# Reading an antibody interface on NrdH-redoxin

The starting design was an antibody Fv, a paired heavy and light variable domain, set against a helix and neighboring loops of bacterial NrdH-redoxin.

Target sequence: MADTRLVIYSTPTCPYCKRAKEYLFRKGIPYAEHNVAADRDAAREMVKKSGQLSVPVITIDDKVIVGFNQTQLDRLLSTPRRALEPGAPSSGPGNNNRGLI

Starting design: VH: EVQLQESGPSLVKPSQTLSLTCSVTGDSITRGEWSWIRKFPGNKLEYMGYIDYSGNTYYHPSLKSRISITRDTSKNQHYLQLSSVTTEDTATYYCANTFRGYWGEGTLVTVSA VL: DIVLTQSPATLSVTPGDSVSLSCRASQSVDWLFHWYQQKSHESPRLLIKYADELNSGIPSRFSGSGSGTDFTLSINSVETEDFGMYFCQQFKSPPYTFGGGTKLEIK

Predicted structure:
């Protein structure tokens, strides 16, 4: 079990998942990763939390972020665990990568 | 608790556009896939299409020329428009989130002269 | 399109009987599959989510099993409130599709 606030649900072939993980790595942000193509329980958990099959899905504490949204990630990670600020309104980022779940 | 509620006219004349609203409470439509499904007389269910978290849409191929699904994230609502309706579009219309198994109460729409 | 074939079309039983309803998919839908109950003039009620997970608030006499192409809904000791239509849904691949339904009716 990781001590991290951040979990990423991903697949190995997902370009936005790779970009998200590279971003997190460069920023030194610890995360736990679930490969939903290989782990059925993680895939079910992702769908329950997000209502979608598309990866990446990122959770920070109780907040669920669908897709890779660097600005929203930065804001949520700067917020104390007890009180997360609302994310910016989404106008629908055009990047949607369906996983092989 | 997530709740979905359909609203709109119960009677539409042939050749008009059917317009319905789905109001969602307890979850944000900026997450997941948000769907329209209809049930015909005789209990046949048809998946019509969805709008996803990014605003991208999918439409059933048989409806693609006359369906539009849109949203207003500030109102947490999504919308169905079905143009050029005929009596064969008479059905109970549901909004739903299929992956989580959430359904609205449904609204019967009758297409009649 | 992925076709879901439900059988039987009608199942006549006495309260207290145990029954199984079948849904077969024309190609694998993995676990992306729900079972619903729908009574007259009501919206669908989610019974079993993700093939085998009992939905919150659903009596434990309901259970689901299977994955891939063959799915079963079981009702242990049918109660009078269980009569109605049952249908399955896949959501692996759009268009998401439904089975034709099984009517559970009193003998």
């Amino acid at each position: 079990m990781a001590d991290t606030r951040l979990v990423i649900y991903s697949t190995p072939t997902c370009p936005y998942c790779k970009r998200a993980k590279e971003y997190l790595f460069r920023k030194g942000i610890p995360y736990a990763e679930h490969n939903v193509a290989a782990d059925r329980d993680a895939a079910r958990e992702m769908v329950k939390k997000s209502g979608q099959l598309s990866v990446p899905v990122i959770t920070i504490d109780d907040k669920v972020i669908v897709g890779f949204n660097q600005t929203q990630l930065d804001r949520l990670l700067s917020t104390p665990r007890r009180a997360l600020e609302p994310g910016a309104p989404s106008s629908g980022p055009g990047n949607n990568n369906r996983g092989l779940i | 608790e997530v709740q979905l509620q359909e609203s709109g006219p119960s009677l539409v004349k042939p050749s008009q556009t059917l317009s319905l609203t789905c109001s969602v409470t307890g979850d944000s439509i900026t997450r997941g896939e948000w769907s329209w499904i209809r049930k015909f007389p005789g209990n046949k269910l048809e998946y019509m299409g969805y709008i996803d978290y990014s605003g991208n849409t999918y439409y059933h191929p048989s409806l693609k020329s006359r369906i539009s699904i849109t949203r207003d994230t500030s109102k947490n609502q999504h919308y169905l428009q079905l143009s050029s309706v005929t009596t064969e579009d008479t059905a109970t219309y549901y909004c739903a989130n299929t992956f989580r198994g959430y359904w609205g109460e449904g609204t019967l729409v009758t297409v009649s002269a | 399109d992925i076709v879901l074939t439900q059988s039987p079309a009608t199942l006549s039983v006495t309260p207290g009987d145990s029954v199984s309803l079948s849904c077969r998919a024309s190609q694998s839908v993995d676990w992306l599959f729900h079972w619903y109950q729908q009574k007259s003039h009501e919206s669908p009620r989610l019974l079993i989510k993700y093939a085998d997970e009992l939905n919150s608030g659903i009596p434990s006499r309901f259970s689901g099993s299977g994955s891939g192409t063959d799915f079963t809904l079981s009702i242990n000791s049918v109660e009078t409130e269980d009569f109605g239509m049952y249908f399955c849904q896949q959501f692996k691949s759009p268009p998401y599709t439904f089975g034709g339904g099984t009517k559970l009716e009193i003998k």

Residues are numbered sequentially along each chain, not by an antibody scheme. Binder residues are labeled heavy or light. Every structure here, and every gain, loss or tie, was a computational estimate rather than a measurement.

The light chain covered the target helix running from Arg40 to Ser50. Light Trp31 and Tyr50 lay against it, while light Asp52 and Glu53 formed salt bridges with target Arg44 and Lys48. The heavy chain met the end of the helix and the loop beyond, where heavy Gly32 and Glu33 made backbone hydrogen bonds to target Ser50 and Gly51.

## The heavy CDR-H2 and CDR-H3 loops

Given heavy S54Y, the model expected diminished binding. Heavy Ser54, in CDR-H2, had no lasting contact with the target, and with tyrosine there the complex could not be placed reliably. The contacts did not explain the loss.

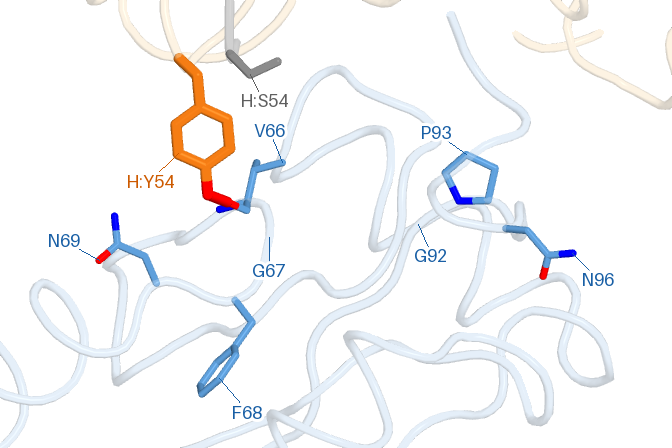
Heavy S54Y is shown with target Val66, Gly67 and Pro93, with the old side chain gray, the new one orange and target residues blue, as in all the close-ups. Throughout, dashed lines are the polar contacts of just the one model drawn; the discussion ignores those that don't recur across predictions.

In the heavy G55Y+F99P variant, the predicted hold on the target was stronger, making it the best design so far. Heavy position 55 made no consistent contact before or after. In CDR-H3, heavy Phe99 had spread across target Val47, Gly51, Gln52 and Leu53, whereas proline touched only Gly51 and Leu53. Light Phe91 also replaced light Leu32 against target Leu53. Proline may have stiffened the loop usefully, but the swaps came together, and both were carried forward.

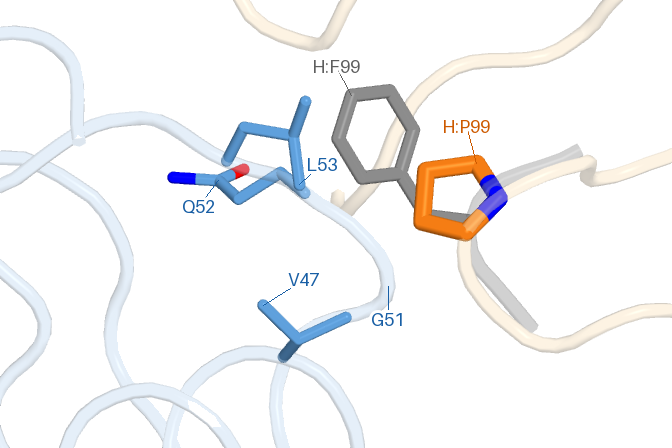
Heavy F99P is shown with target Val47, Gly51, Gln52 and Leu53.

## Around the target's Gly51 loop

Heavy G32H+light Y96R was classed as strongly affinity-reducing in the prediction, with no dependable pose. Heavy Gly32, in CDR-H1, had hydrogen-bonded through its backbone to target Ser50 and Gln52, while light Tyr96, in CDR-L3, only grazed target Leu53. So close a backbone approach may leave little room for histidine, though the arginine could also have been responsible.

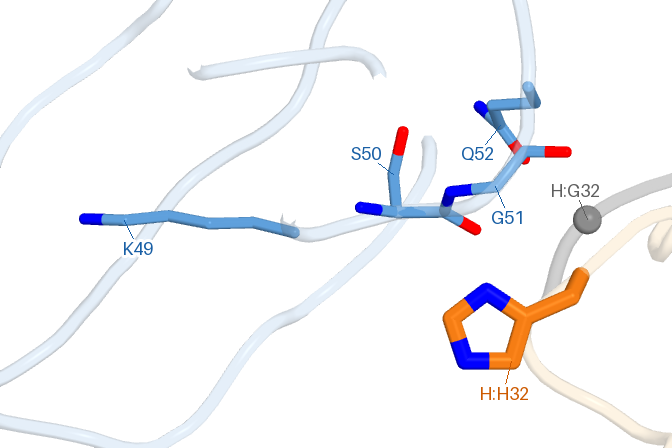
Heavy G32H, laid onto the earlier design's pose, is shown with target Ser50, Gly51 and Gln52.

Under heavy R31S+E33S+light Y96I, predicted binding was far worse, and no convincing complex emerged. Heavy Arg31 had rested on target Val64 and Val66, and heavy Glu33 had paired its backbone with target Gly51. Serine offers much less surface than either, but light Tyr96 changed too, so the loss could not be assigned.

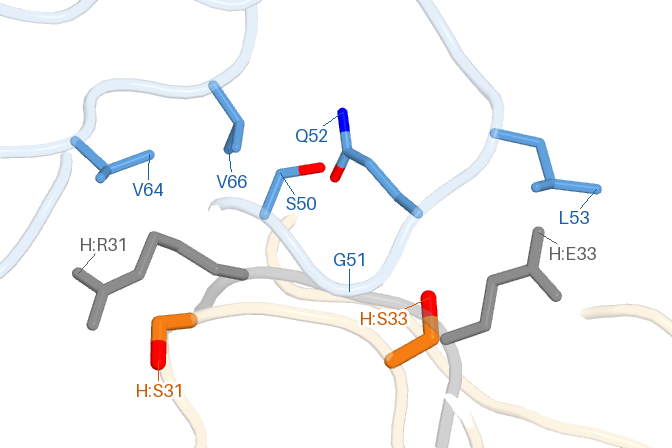
Heavy E33S and R31S, laid onto the earlier design's pose, are shown with target Gly51, Gln52, Val64 and Val66.

Were the binder to carry heavy E33S+P99F, its affinity was expected to fall steeply. Both positions bordered target Gly51, and the variant found no reliable placement. Phenylalanine at heavy 99 had been accommodated in the starting design, which cast suspicion on the serine without isolating it.

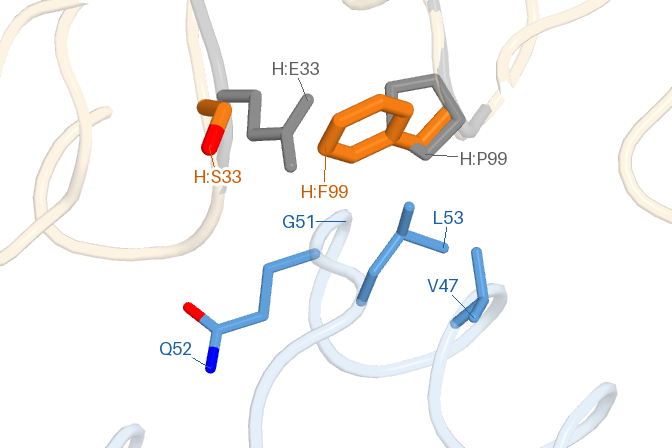
Heavy P99F and E33S are shown with target Val47, Gly51, Gln52 and Leu53.

Given heavy P99M alone, the model expected weaker binding. Methionine kept proline's contacts with target Gly51 and Leu53 and added Gln52, while light Leu32 took Leu53 back from light Phe91. Touching more of the target did not help, which suggested that proline's constraint on the backbone mattered more than reach.

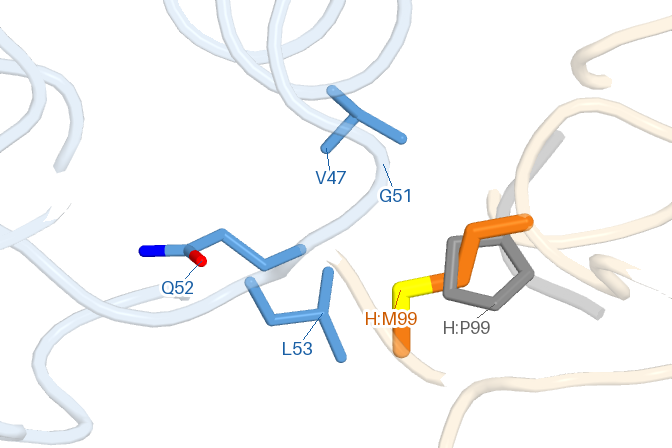
Heavy P99M is shown with target Val47, Gly51, Gln52 and Leu53.

In the heavy Y53V+P99K+R100G variant, the modelled hold was far weaker and the pose uncertain. Heavy Tyr53 had covered target Gln52, Val66 and Gly67, and heavy Arg100 had touched target Gly51 and hydrogen-bonded to the backbone of Lys48. The swaps removed an aromatic surface, the proline and a long side chain at once, and any of them could have mattered.

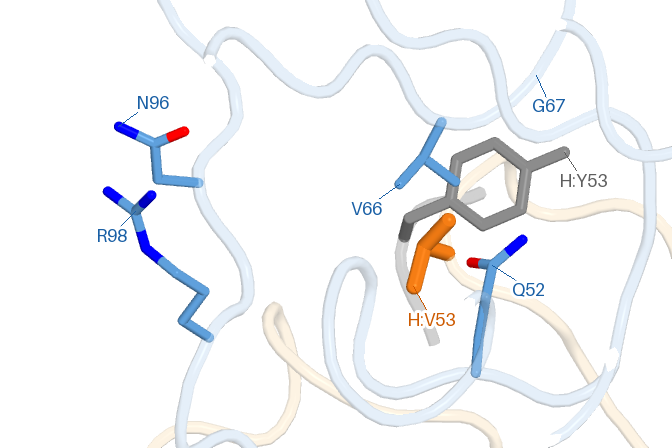
Heavy Y53V is shown with target Gln52, Val66 and Gly67.

## Along the target helix and its end

The prediction classed light Y50N as sharply affinity-reducing. Light Tyr50, in CDR-L2, had lain across target Arg44, Val47 and Lys48, with a backbone hydrogen bond to Arg44. With asparagine, the model could not settle on a pose. A broad ring can cover valine and the greasy stems of arginine and lysine, which a short amide probably could not.

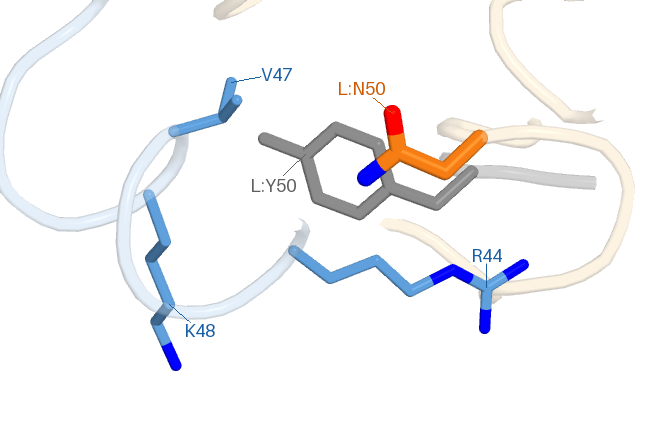
Light Y50N is shown with target Arg44, Val47 and Lys48.

Under heavy R100L, predicted binding was better, and this became the best design so far. Leucine gave up arginine's hydrogen bond to the backbone of target Lys48 but nestled against Lys48 and Gly51. Light Trp31 also lost touch with target Ile101. Nonpolar packing seemed to suit this spot, and removing a positive charge beside a lysine may have helped.

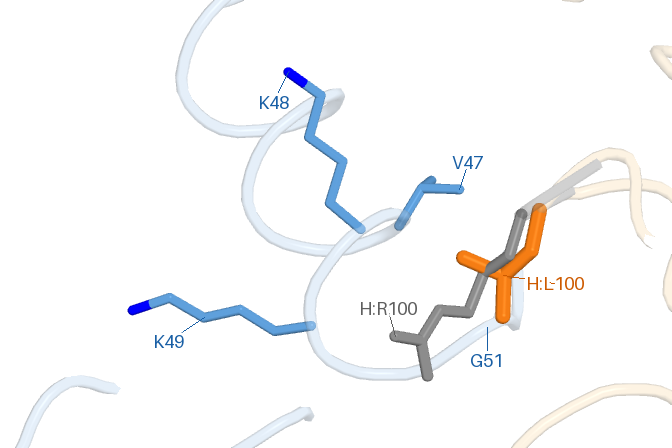
Heavy R100L is shown with target Val47, Lys48, Lys49 and Gly51.

With heavy E33I on the binder, affinity was predicted to drop heavily, and no trustworthy pose remained. Heavy Glu33 had leaned on target Gln52 in addition to its backbone bond with Gly51. Isoleucine has the same backbone groups, so the side chain apparently mattered, perhaps through glutamate's length or its charge near a basic surface.

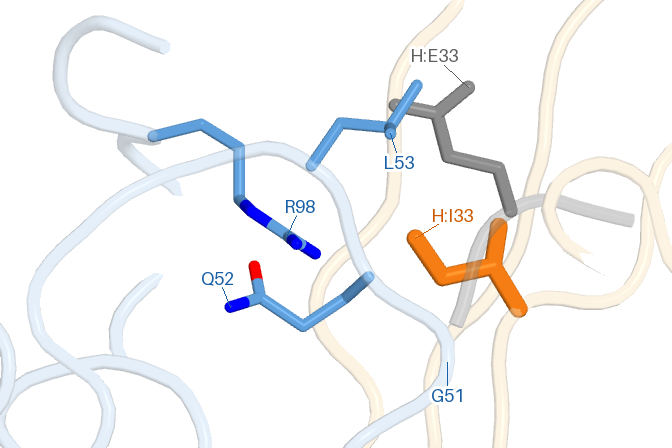
Heavy E33I is shown with target Gly51, Gln52, Leu53 and Arg98.

Given heavy L100N, the model expected greatly diminished binding. Where leucine had sat snugly against target Lys48 and Gly51, asparagine only brushed them and Val47. The side chains are similar in size, so this pointed to a need for nonpolar surface, beyond simply shedding arginine's charge.

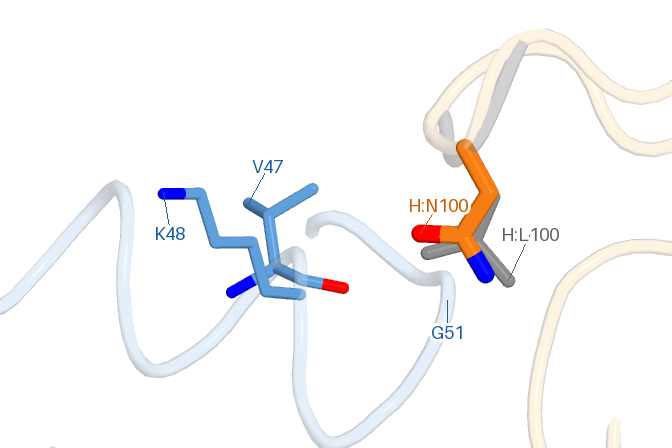
Heavy L100N is shown with target Val47, Lys48 and Gly51.

In the heavy N97F variant, the computed hold was much weaker. Heavy Asn97, in CDR-H3, had hydrogen-bonded to the backbone of target Gly51, and phenylalanine could only press against it. The binder shifted, losing the heavy Gly32 bond to target Gln52, the heavy Glu33 contact with Gln52 and the heavy Tyr53 contact with target Gly67. This position appeared to need a small polar group.

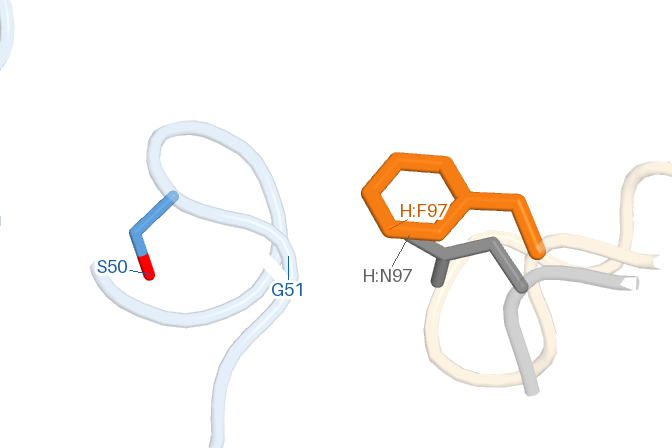
Heavy N97F is shown with target Ser50 and Gly51.

## The rim and the center of the interface

Heavy R31K+light L32M+A51L was predicted to be affinity-enhancing and became the best design so far, with all three swaps kept. Heavy Lys31 lay on target Val64 and Val66 as arginine had. In CDR-L1, light Met32 settled against target Leu53, which light Leu32 had only skimmed, while light position 51 stayed without a regular contact.

Elsewhere, heavy Asp52 bonded to target Asn96, and heavy Tyr53 reached target Gly94 and bonded to the backbone of Asn95. Heavy Pro99 lost target Leu53, and light Tyr50 lost its bond to target Arg44. Methionine's fuller packing was a plausible contributor, but no swap was tested alone.

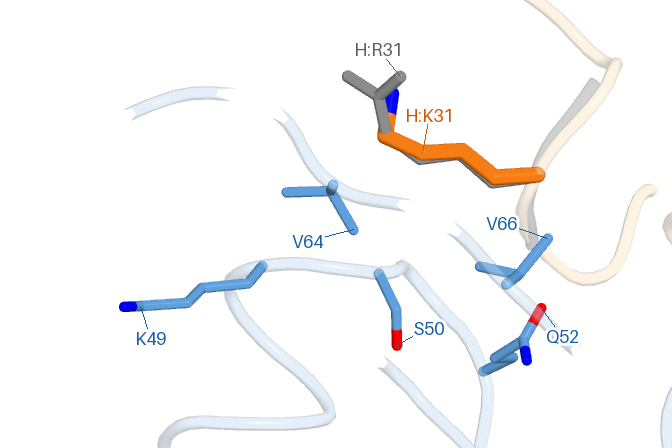
Heavy R31K is shown with target Ser50, Gln52, Val64 and Val66.

Under heavy Y53F+light K92R, predicted binding was about the same, and neither swap was kept. Phenylalanine still covered target Gln52, Val66 and Gly67 but lost Gly94 and the Asn95 hydrogen bond. Heavy Asp52 let go of target Asn96, light Tyr50 regained its bond to target Arg44, and light position 92 had no persistent contact either way. The ring at heavy 53 seemed to matter more than its hydroxyl.

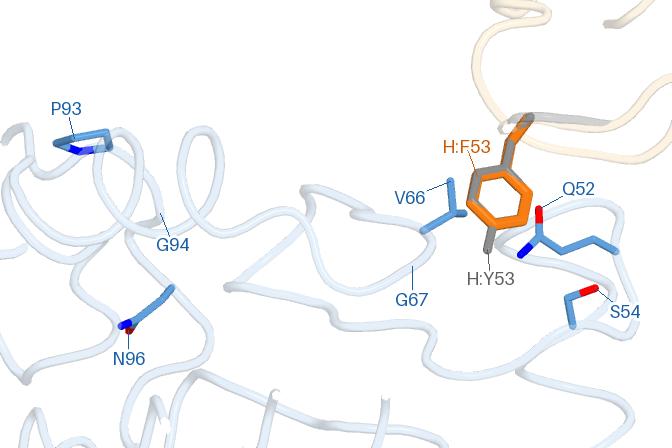
Heavy Y53F is shown with target Gln52, Val66, Gly67 and Gly94.

Were the binder to carry heavy K31Y+E33N+S54R, its affinity was expected to fall a long way. Heavy Tyr31 traded target Val64 for Ile65, Leu100 and a hydrogen bond to Gln72, while keeping Val66. Heavy Arg54 reached target Tyr16, where serine had only grazed target Pro93 and Gly94. Heavy Asn33 kept the backbone bond to target Gly51 but lost glutamate's Gln52 contact and its salt bridge with target Arg98. The pose moved, and the bonds to target Asn95 and Asn96 disappeared. The new contacts evidently did not compensate, though no single swap could be blamed.

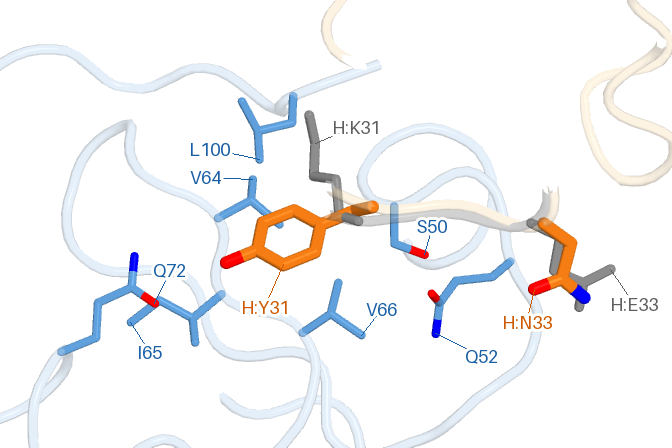
Heavy K31Y and E33N are shown with target Gln52, Val64, Val66 and Gln72.

Given light K92R alone, the model expected essentially unaltered binding, and the swap was left behind. Neither side chain engaged the target from this CDR-L3 position. The heavy Asp52 and Tyr53 bonds to target Asn96 and Asn95 vanished anyway, suggesting that they were loosely held and contributed little.

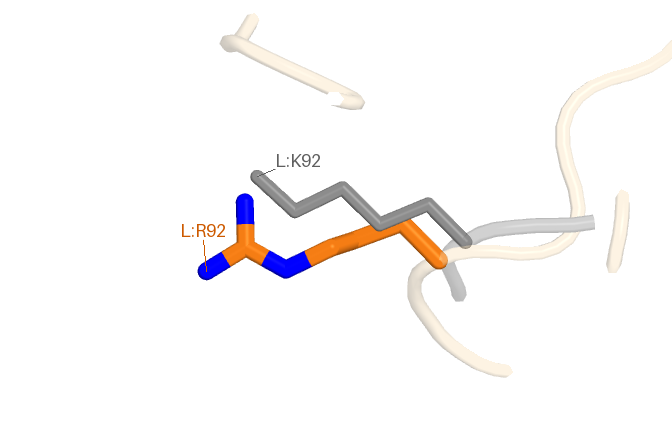
Light K92R is shown with no target residue close enough to be drawn.

In the heavy P99G variant, the predicted hold was far weaker, with no credible pose. Proline had been touching only target Gly51, a modest contact for so large a loss. Glycine frees the backbone that proline restrains, so this result, like the methionine one, fitted a role in shaping CDR-H3.

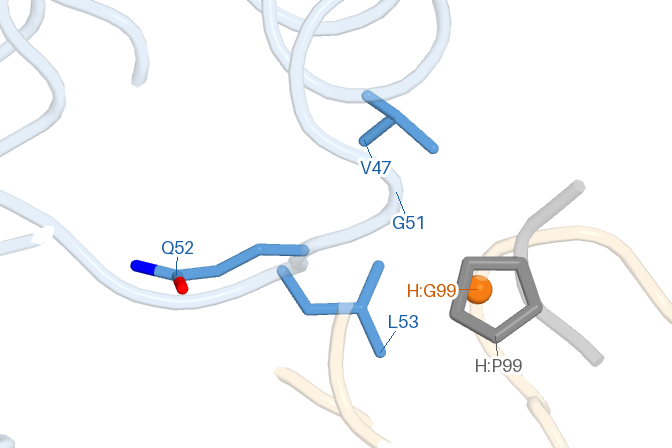
Heavy P99G is shown with target Val47, Gly51, Gln52 and Leu53.

## The whole interface

The best design overall carried heavy R31K+G55Y+F99P+R100L and light L32M+A51L. Its predicted binding was far better than that of the start, although the modelled interface was only moderately confident.

Final design: VH: EVQLQESGPSLVKPSQTLSLTCSVTGDSITKGEWSWIRKFPGNKLEYMGYIDYSYNTYYHPSLKSRISITRDTSKNQHYLQLSSVTTEDTATYYCANTPLGYWGEGTLVTVSA VL: DIVLTQSPATLSVTPGDSVSLSCRASQSVDWMFHWYQQKSHESPRLLIKYLDELNSGIPSRFSGSGSGTDFTLSINSVETEDFGMYFCQQFKSPPYTFGGGTKLEIK

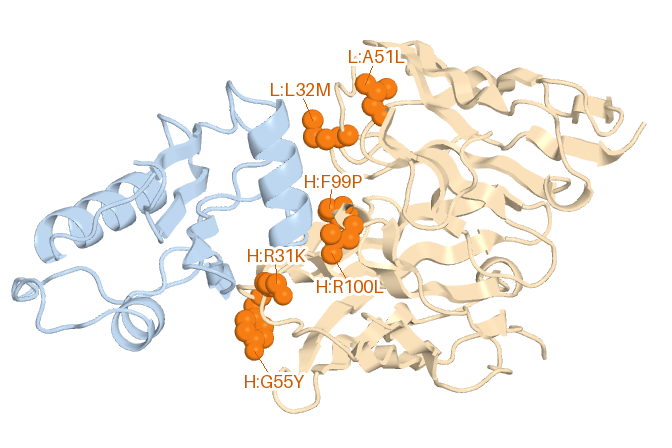
The final complex is shown with the target pale blue, the binder pale orange and the side chains that differ from the start as orange spheres.

Along the target helix, the predictions favored broad nonpolar cover: an aromatic ring at light 50 over Arg44, Val47 and Lys48, and leucine at heavy 100 against Lys48 and Gly51. Light Trp31 added cover, and light Asp30, Asp52 and Glu53 paired with target Arg40, Arg44 and Lys48, though these four were never varied. Light Met32 and Phe91 met target Leu53.

Around target Gly51, the predictions favored a close, polar fit, with heavy Gly32, Glu33 and Asn97 bonding to the target backbone and proline at heavy 99 probably holding the loop in shape. Near target Val64 and Val66, they were compatible with a long side chain at heavy 31 and an aromatic ring at heavy 53, with or without its hydroxyl.

The predictions argued against short polar side chains at light 50 or heavy 100, bulk at heavy 97, tyrosine at heavy 54, and replacing heavy Glu33 or Pro99. Extra contacts were not enough in themselves, and the designs that shifted the pose were both predicted to bind far less well.